The target is the BolA-like protein from Plasmodium.

Target sequence: MSVQKVIEEKLSSALKPTFLELVDKSCGCGTAFDAVIVSSDFDSKRLLDRHRMVNDVIKNELPNIHAFSMKCHTPTEFDKLKGSQP

Starting antibody Fv, numbered sequentially along each chain: VH: EVQLVESGGGLVQPGRSLRLSCTASGFDFEDQDMSWVRQAPGKGLEWVAEIFITGDSAHTEYAESVKGRFTISRDDSKSIVYLQMNSLRTEDTALYYCTRVEYIEDDSGGNVSEKMDVWGKGTTVTVSS VL: DIQMTQSPSSVSASVGDRVTITCRASQSVGNYLNWYQQKPGKAPKLLIYAASTLESGVPSRFSGSGSGTDFTLTISSLQPEDFASYFCQQDGEGGMTFGGGTKVEME

This is the structural model for those sequences.
């Protein structure tokens, strides 16, 4: 199973996101990712706390990843962003 | 120039109330996280409260020692942070600092740190009979 | 609540000495730890954030290390302006926590 699929499965199980997008930025090598994670579990949490929640979920995979960038939204926040973008 | 100016400190008796104000200038106050930190005479620093913005809503957190007695709030139109202090006790005696809270993300994008990069000079609260 | 235990509470040192201050968290905080300097009568000043990154304008004789629960601030060659109190600070669920402080004073 690819590292990308492992991460997607762990995030889906732990955070039950309403939207999850993970993009391999390393030409398919699985060493750099951009993530958009939308979960109600982020409600009332500081950005720092949201990042800690994600890092805890994928802590076993992170040592093999050179870059993991993330955007962590609640469903309400994400709906507002979609409404302001074409 | 970024500045934070605290006011509203004074001498009060135990059980009374006091409201501190922190006037911010020199930066975009809207969407900025803010905090109160206190220091008893001759003692270390103690975080008191934070007001932070996420999803266009303000949220608050409090130290256990003040929870239920203190309320942090903000007025974005005036660029002011307030600390309402009720049921004051002698152990609340301290110099109260207002601080600006910034997030720092490392180059890899996975690690986020929080820092208090701007501090005011503080306002003194003395609680005694 | 995350408790921060800072040691020593004070140290007497001379100009030129290497000074080491430690900070222990009651549970892992990753690298989410900052160091502040406070001179008498002044507001605290940020020195180091994210455990090891120097804030802009901070001299290179200051360094931070550690992760998880154990952290160290080192002053490699103490200068006259470094006599001050030093505090570690972490973020965690339920708010921020400072260590009790270390006063670095002239021997």
């Amino acid at each position: 199973m690819s590292v990308q699929k492992v991460i997607e499965e762990k995030l889906s199980s732990a955070l039950k996101p309403t939207f999850l997008e993970l993009v391999d930025k390393s030409c398919g090598c699985g060493t750099a990712f951009d993530a958009v994670i939308v979960s109600s579990d982020f409600d009332s949490k500081r950005l720092l706390d949201r990042h800690r929640m994600v890092n805890d979920v994928i802590k076993n995979e992170l040592p093999n990843i050179h870059a993991f960038s993330m955007k962590c939204h609640t469903p309400t926040e994400f709906d507002k962003l979609k409404g302001s973008q074409p | 120039e970024v500045q934070l100016v605290e006011s509203g400190g004074g001498l009060v008796q135990p059980g009374r109330s006091l409201r501190l104000s922190c006037t911010a200038s020199g930066f975009d106050f809207e969407d900025q996280d803010m905090s109160w930190v206190r220091q008893a005479p001759g003692k270390g620093l103690e975080w008191v409260a934070e007001i932070f913005i996420t999803g266009d809503s303000a949220h608050t957190e409090y130290a256990e020692s003040v929870k239920g007695r203190f309320t942090i709030s903000r007025d974005d139109s005036k660029s002011i942070v307030y600390l309402q202090m009720n049921s004051l006790r002698t152990e609340d005696t301290a110099l109260y600092y207002c601080t600006r809270v910034e997030y720092i993300e490392d180059d890899s994008g996975g690690n986020v740190s929080e820092k208090m990069d701007v501090w005011g000079k503080g306002t003194t609260v003395t609680v005694s009979s | 609540d995350i408790q921060m235990t800072q040691s020593p509470s004070s140290v007497s040192a001379s100009v030129g000495d290497r000074v080491t201050i430690t900070c222990r968290a009651s549970q892992s905080v990753g690298n989410y730890l900052n160091w502040y300097q406070q001179k008498p009568g002044k507001a605290p000043k940020l020195l180091i954030y994210a455990a090891s990154t120097l804030e802009s304008g901070v001299p290179s004789r200051f360094s931070g290390s550690g992760s998880g629960t154990d952290f160290t601030l080192t002053i490699s060659s103490l200068q006259p302006e470094d006599f001050a109190s030093y505090f570690c600070q972490q973020d965690g669920e339920g708010g921020m926590t400072f260590g009790g402080g270390t006063k670095v004073e002239m021997e």

All structures and binding outcomes here are computational predictions, and none has been measured.

## Mutant 1: heavy 52

Heavy p.Phe52Leu scores below the starting design, which remains the running best. The substitution trades an aromatic ring in CDR-H2 for a smaller, branched hydrophobic side chain. Neither antibody can be placed reliably on the target, so contacts cannot explain the difference.

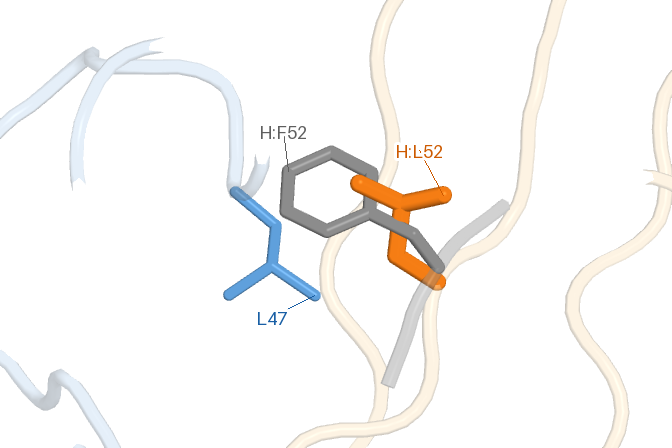
Heavy p.Phe52Leu near target Leu47, with the old binder laid onto the new pose, the old side chain in gray, the new one in orange and the target in blue. In every panel, a dashed line is a polar contact in that particular model; the text goes by what most predictions agree on, which may be fewer bonds.

## Mutant 2: light 32 and 96

Light p.Tyr32Asp + light p.Met96Trp is predicted to be harmful relative to the start. It replaces a CDR-L1 ring with a short acid and adds bulk to CDR-L3. The binding mode is again uncertain, and there is no telling which substitution is responsible.

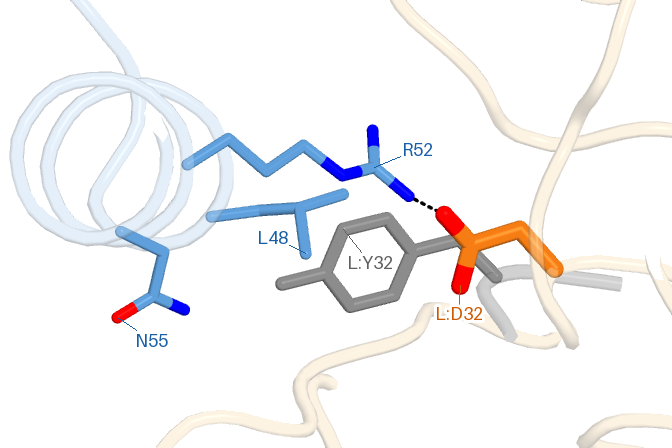
Light p.Tyr32Asp with target Leu48, Arg52 and Asn55.

## Mutant 3: heavy 54 and 110

Heavy p.Thr54Ser + heavy p.Gly110Asn scores above the start and becomes the running best. The model now settles on a defined binding mode. In CDR-H2, heavy Ser54 keeps threonine's hydroxyl without its methyl group, and hydrogen bonds to target Arg50 and the backbone of target Ser44.

In CDR-H3, heavy Asn110 hydrogen bonds to target Asn55 through its side chain, and to target His51 and Asn55 through its backbone. It also rests against Phe68, on a target strand, and pairs with it backbone to backbone. Both new residues have plausible roles, so neither gets sole credit.

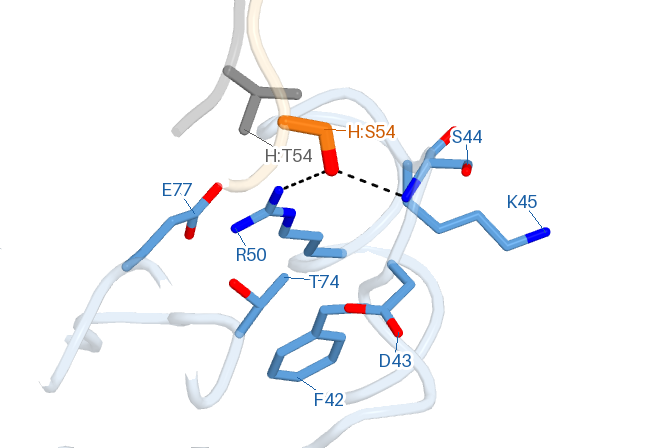
Heavy p.Thr54Ser with nearby target residues, including Ser44, Arg50 and Glu77.

## Mutant 4: heavy 52

With heavy p.Phe52Met, the antibody scores below the running best. Heavy Phe52 lies against the target loop formed by Ser44, Lys45 and Arg46, whereas the methionine mutant has no dependable placement. Since leucine also falls short here, hydrophobicity alone seems insufficient. A broad, rigid ring may cover this loop better.

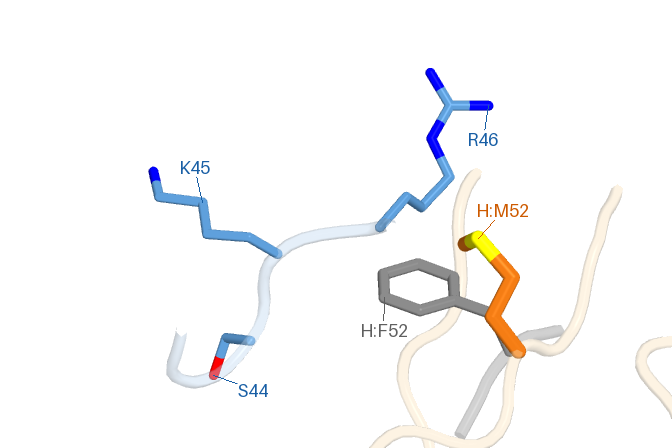
Heavy p.Phe52Met laid onto the earlier pose, beside target Ser44, Lys45 and Arg46.

## Mutant 5: heavy 54 and 114

Heavy p.Ser54Tyr + heavy p.Glu114Asp scores far below the running best. Before the change, heavy Ser54 hydrogen bonds to target Ser44 and Arg50, while heavy Glu114 forms a salt bridge with target Arg46 and touches target Leu48. The mutant's own contacts are uncertain. Tyrosine may be unable to reproduce serine's close hydrogen bonds, and aspartate, one carbon shorter than glutamate, may struggle to reach the arginine.

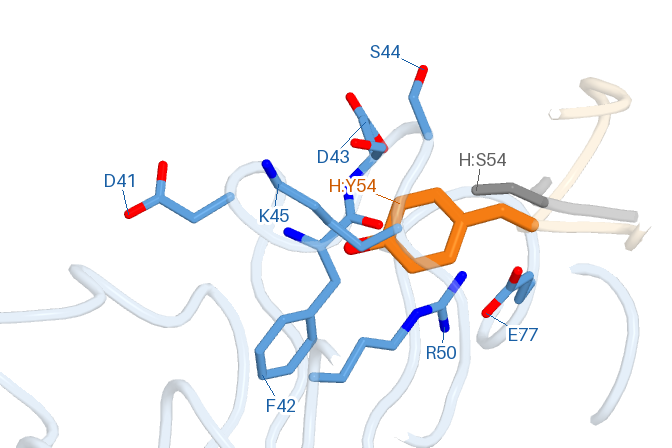
Heavy p.Ser54Tyr laid onto the earlier pose, among target residues including Phe42, Ser44 and Arg50.

## Mutant 6: heavy 112

Heavy p.Val112Leu is predicted to be harmless, scoring about level with the running best, and is not kept. Leucine touches target Leu47, Leu48 and His51, just as valine does. Elsewhere, light Asp91 gains a salt bridge with target Arg52, and heavy Phe52 loses contact with target Lys45. The extra carbon brings no apparent net benefit against this target helix.

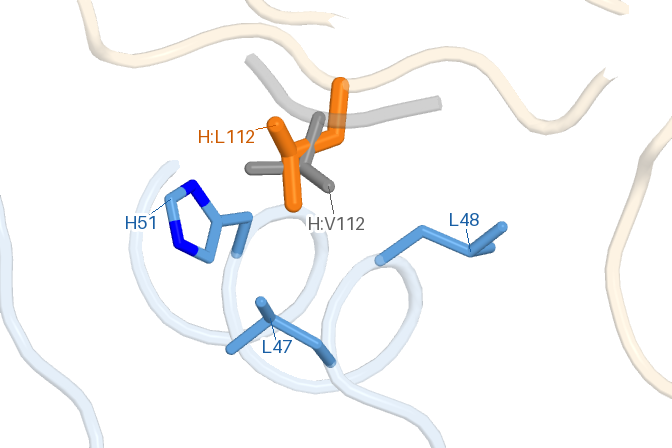
Heavy p.Val112Leu with target Leu47, Leu48 and His51.

## Mutant 7: heavy 54 and 59

The pair heavy p.Ser54Lys + heavy p.His59Leu scores below the running best. Both original residues hydrogen bond to target Ser44, and heavy His59 also leans against it. Leucine's side chain cannot make such a bond, and lysine could bring a positive charge near target Arg50. Either might matter, but the mutant's position is too uncertain to say.

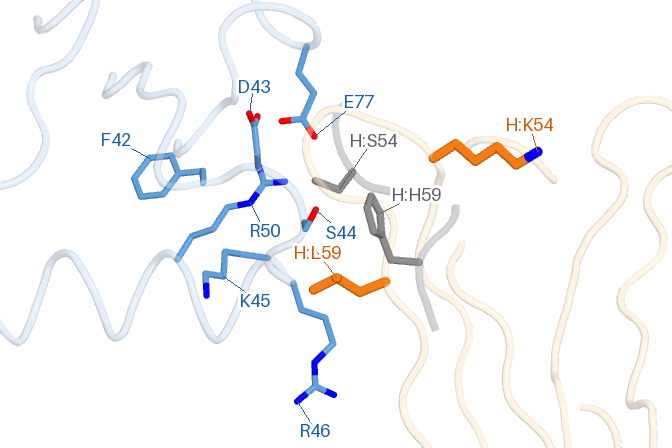
Heavy p.Ser54Lys + heavy p.His59Leu laid onto the earlier pose, near target Ser44, Arg46 and Arg50.

## Mutant 8: heavy 56

Heavy p.Asp56Tyr is predicted to be harmful, so the running best stands. Heavy Asp56 in CDR-H2 sits against target Thr76, and no clear binding mode emerges once it is replaced. A large neutral ring may suit this spot less than a small acid, though the old contact explains little.

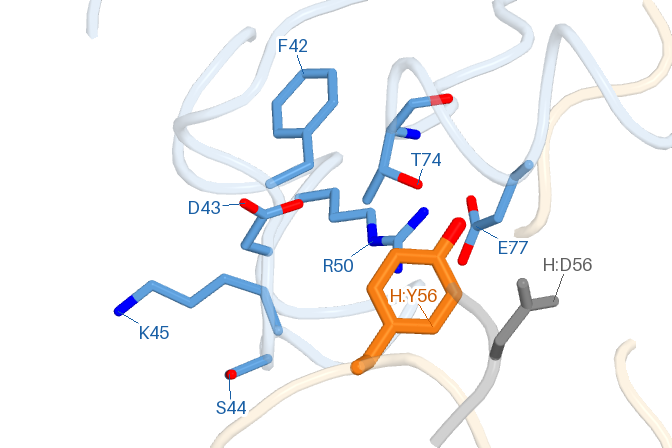
Heavy p.Asp56Tyr laid onto the earlier pose, with target residues including Ser44, Thr74 and Glu77.

## Mutant 9: heavy 50 and 52

Combining heavy p.Glu50Tyr + heavy p.Phe52Gln gives a mutant that scores below the running best. Both original residues engage target Arg46: heavy Glu50 through a salt bridge, and heavy Phe52 by lying along its loop. The mutant cannot be placed with confidence, but removing the charge and the ring together probably leaves that arginine poorly accommodated.

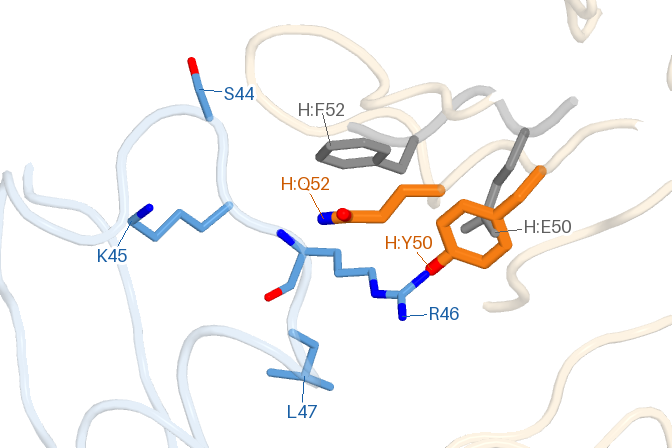
Heavy p.Glu50Tyr + heavy p.Phe52Gln with target Ser44, Lys45, Arg46 and Leu47.

## Mutant 10: heavy 112

Heavy p.Val112Ala scores far above the running best and takes its place. Valine touches target Leu47, Leu48 and His51, while alanine keeps only His51, so the explanation probably lies in the surrounding loop. Heavy Ser108 now meets target Ala67, and the backbone of heavy Gly109 hydrogen bonds to target His51. Heavy Asn110 gives up its bonds to target His51 and Asn55 and bonds instead to the backbone of target His66.

One reading is that valine and leucine both prop CDR-H3 in a less favorable position, and alanine lets it settle against the target strand. A residue can touch less of the target and still improve the predicted fit of its neighbors.

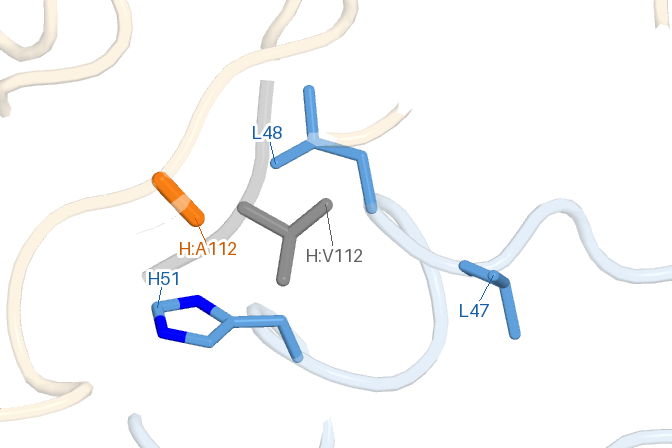
Heavy p.Val112Ala with target Leu47, Leu48 and His51.

## Mutant 11: heavy 105

Heavy p.Glu105His scores about the same as the running best and is not carried forward. Neither side chain makes a lasting contact with the target, which may be why the lost charge matters little. Heavy Glu114 and light Tyr32 lose hydrogen bonds to the backbones of target Leu48 and Arg52, respectively, at no evident cost.

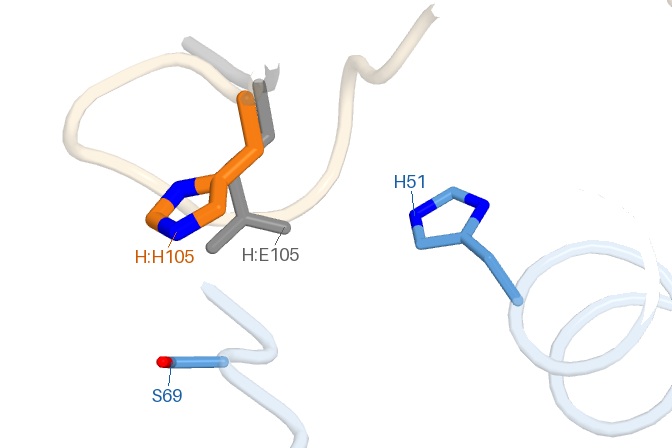
Heavy p.Glu105His with target His51 and Ser69.

## Mutant 12: heavy 109 and light 32

Heavy p.Gly109Phe + light p.Tyr32Gln is predicted to be very harmful compared with the running best. The backbone bond from heavy Gly109 to target His51 disappears, and phenylalanine finds no steady partner. Heavy Ser108 and Asn110 also lose contacts along target His66, Ala67 and Phe68, suggesting that the loop needs glycine's small size or flexibility.

Light Tyr32 spans target Leu48, His51 and Arg52 with packing and hydrogen bonds, whereas glutamine only hydrogen bonds to Arg52. A new salt bridge from heavy Glu105 to target Lys71 and a backbone bond from light Asp91 to target Arg52 do not compensate. Either substitution could account for much of the drop.

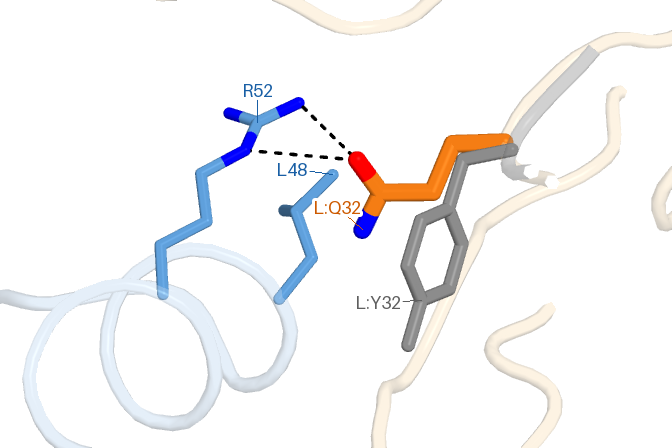
Light p.Tyr32Gln near target Leu48 and Arg52, with the old binder laid onto the new pose.

## Mutant 13: heavy 110 and light 92

Heavy p.Asn110Ile + light p.Gly92Tyr is predicted to be helpful, and both substitutions join the running best. Where heavy Asn110 hydrogen bonds to the backbones of target His66 and Phe68, isoleucine nestles into a hydrophobic patch of target Leu62, Ile65, Ala67 and Phe68. Its backbone bonds to target His51 and Asn55.

In CDR-L3, light Gly92 only grazes target Arg52, while tyrosine lies against it and adds a hydrogen bond from its own backbone. Heavy Ser108 loses its contact with target Ala67, and heavy Glu114 its bond to the backbone of target Leu48. Burying more surface plausibly outweighs these losses, though each substitution's share is unknown.

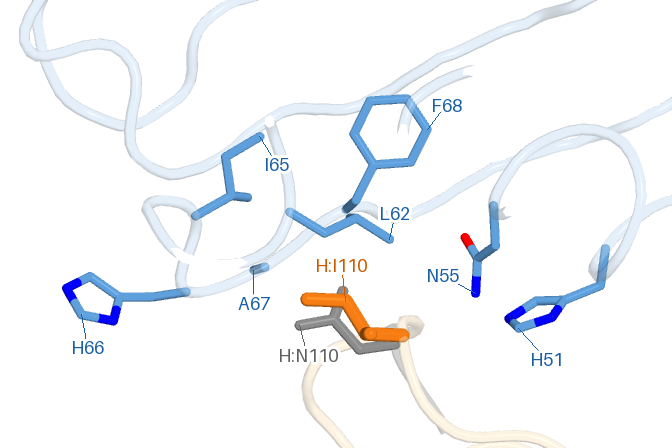
Heavy p.Asn110Ile with target residues including Leu62, Ile65, Ala67 and Phe68.

## Mutant 14: heavy 54 and 111

With heavy p.Ser54Arg + heavy p.Asn111Tyr, the antibody scores roughly level with the running best, which stays unchanged. Heavy Arg54 trades serine's hydrogen bonds for contact with target Leu47 and a salt bridge with target Glu77, but sits close to the like charge of target Arg50. Heavy Phe52 loses target Lys45, and heavy Gly55 loses its backbone bond to target Glu77. The gains and losses may cancel. At heavy 111, either residue only brushes target His51.

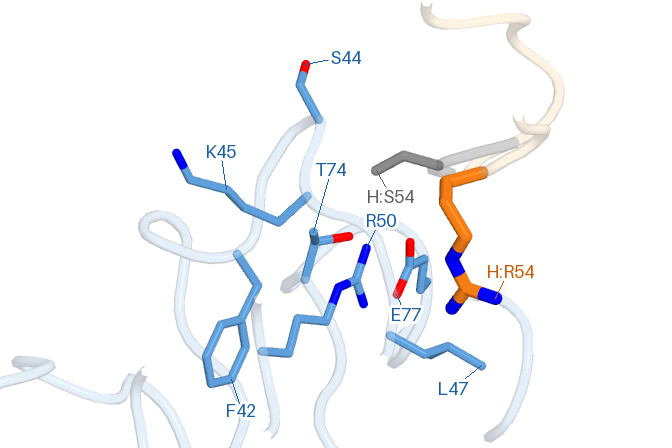
Heavy p.Ser54Arg with target residues including Leu47, Arg50 and Glu77.

## Mutant 15: heavy 103 and 110

Heavy p.Tyr103Leu + heavy p.Ile110Val scores below the running best. Heavy Leu103 retains tyrosine's contacts with target Leu47 and Leu48 but misses His51. Heavy Val110 keeps the backbone bond to target Asn55, yet reaches only Leu62 in the target's hydrophobic patch. Target His51 also loses its hydrogen bonds with heavy 110 and light Tyr32. Both smaller side chains appear to leave surface uncovered, and their effects cannot be separated.

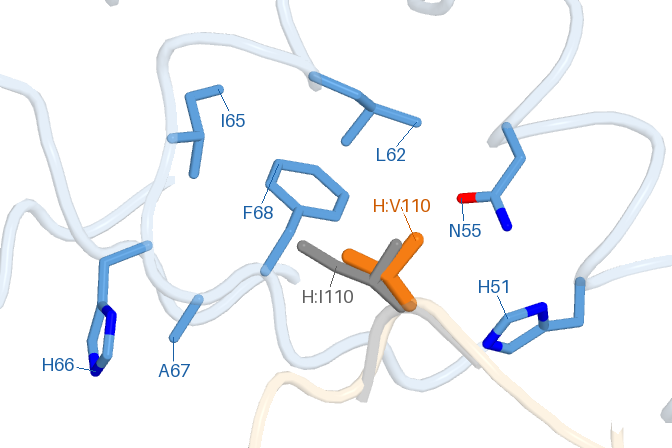
Heavy p.Ile110Val with target residues including His51, Asn55, Leu62 and Phe68.

## What this target wants

The best design is mutant 13, which scores far above the start and has a confidently predicted interface. Relative to the start, it carries heavy p.Thr54Ser + heavy p.Gly110Ile + heavy p.Val112Ala + light p.Gly92Tyr.

Final sequence: VH: EVQLVESGGGLVQPGRSLRLSCTASGFDFEDQDMSWVRQAPGKGLEWVAEIFISGDSAHTEYAESVKGRFTISRDDSKSIVYLQMNSLRTEDTALYYCTRVEYIEDDSGINASEKMDVWGKGTTVTVSS VL: DIQMTQSPSSVSASVGDRVTITCRASQSVGNYLNWYQQKPGKAPKLLIYAASTLESGVPSRFSGSGSGTDFTLTISSLQPEDFASYFCQQDYEGGMTFGGGTKVEME

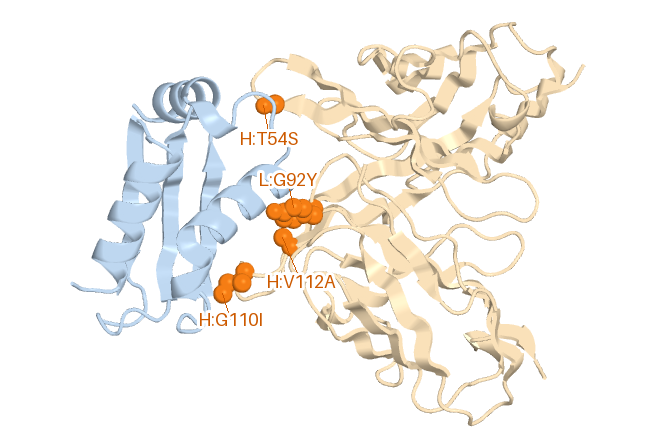
The final complex, with the target in pale blue, the binder in pale orange and the side chains that differ from the start as orange spheres.

The predictions favor a CDR-H3 that combines small residues with well-placed hydrophobic ones. Alanine at heavy 112 has the clearest support, because it is tested alone. Evidence from paired substitutions points to glycine at heavy 109, isoleucine at heavy 110 to fill the patch around target Leu62 and Phe68, and tyrosines at heavy 103, light 32 and light 92 to cover the target helix from Leu47 to Arg52.

Along the target loop from Ser44 to Arg46, the models favor an aromatic ring at heavy 52, hydrogen-bonding side chains at heavy 54 and 59, and acids around target Arg46, supplied by heavy Glu50, Glu61 and Glu114. Heavy Asp56 adds a salt bridge with target Lys80 in the final design.

The predictions argue against leucine or methionine at heavy 52, tyrosine at heavy 56, and valine or leucine at heavy 112. Less certainly, they discourage adding bulk at heavy 109, trimming the side chains that cover the helix and hydrophobic patch, and disturbing the glutamates that meet target Arg46.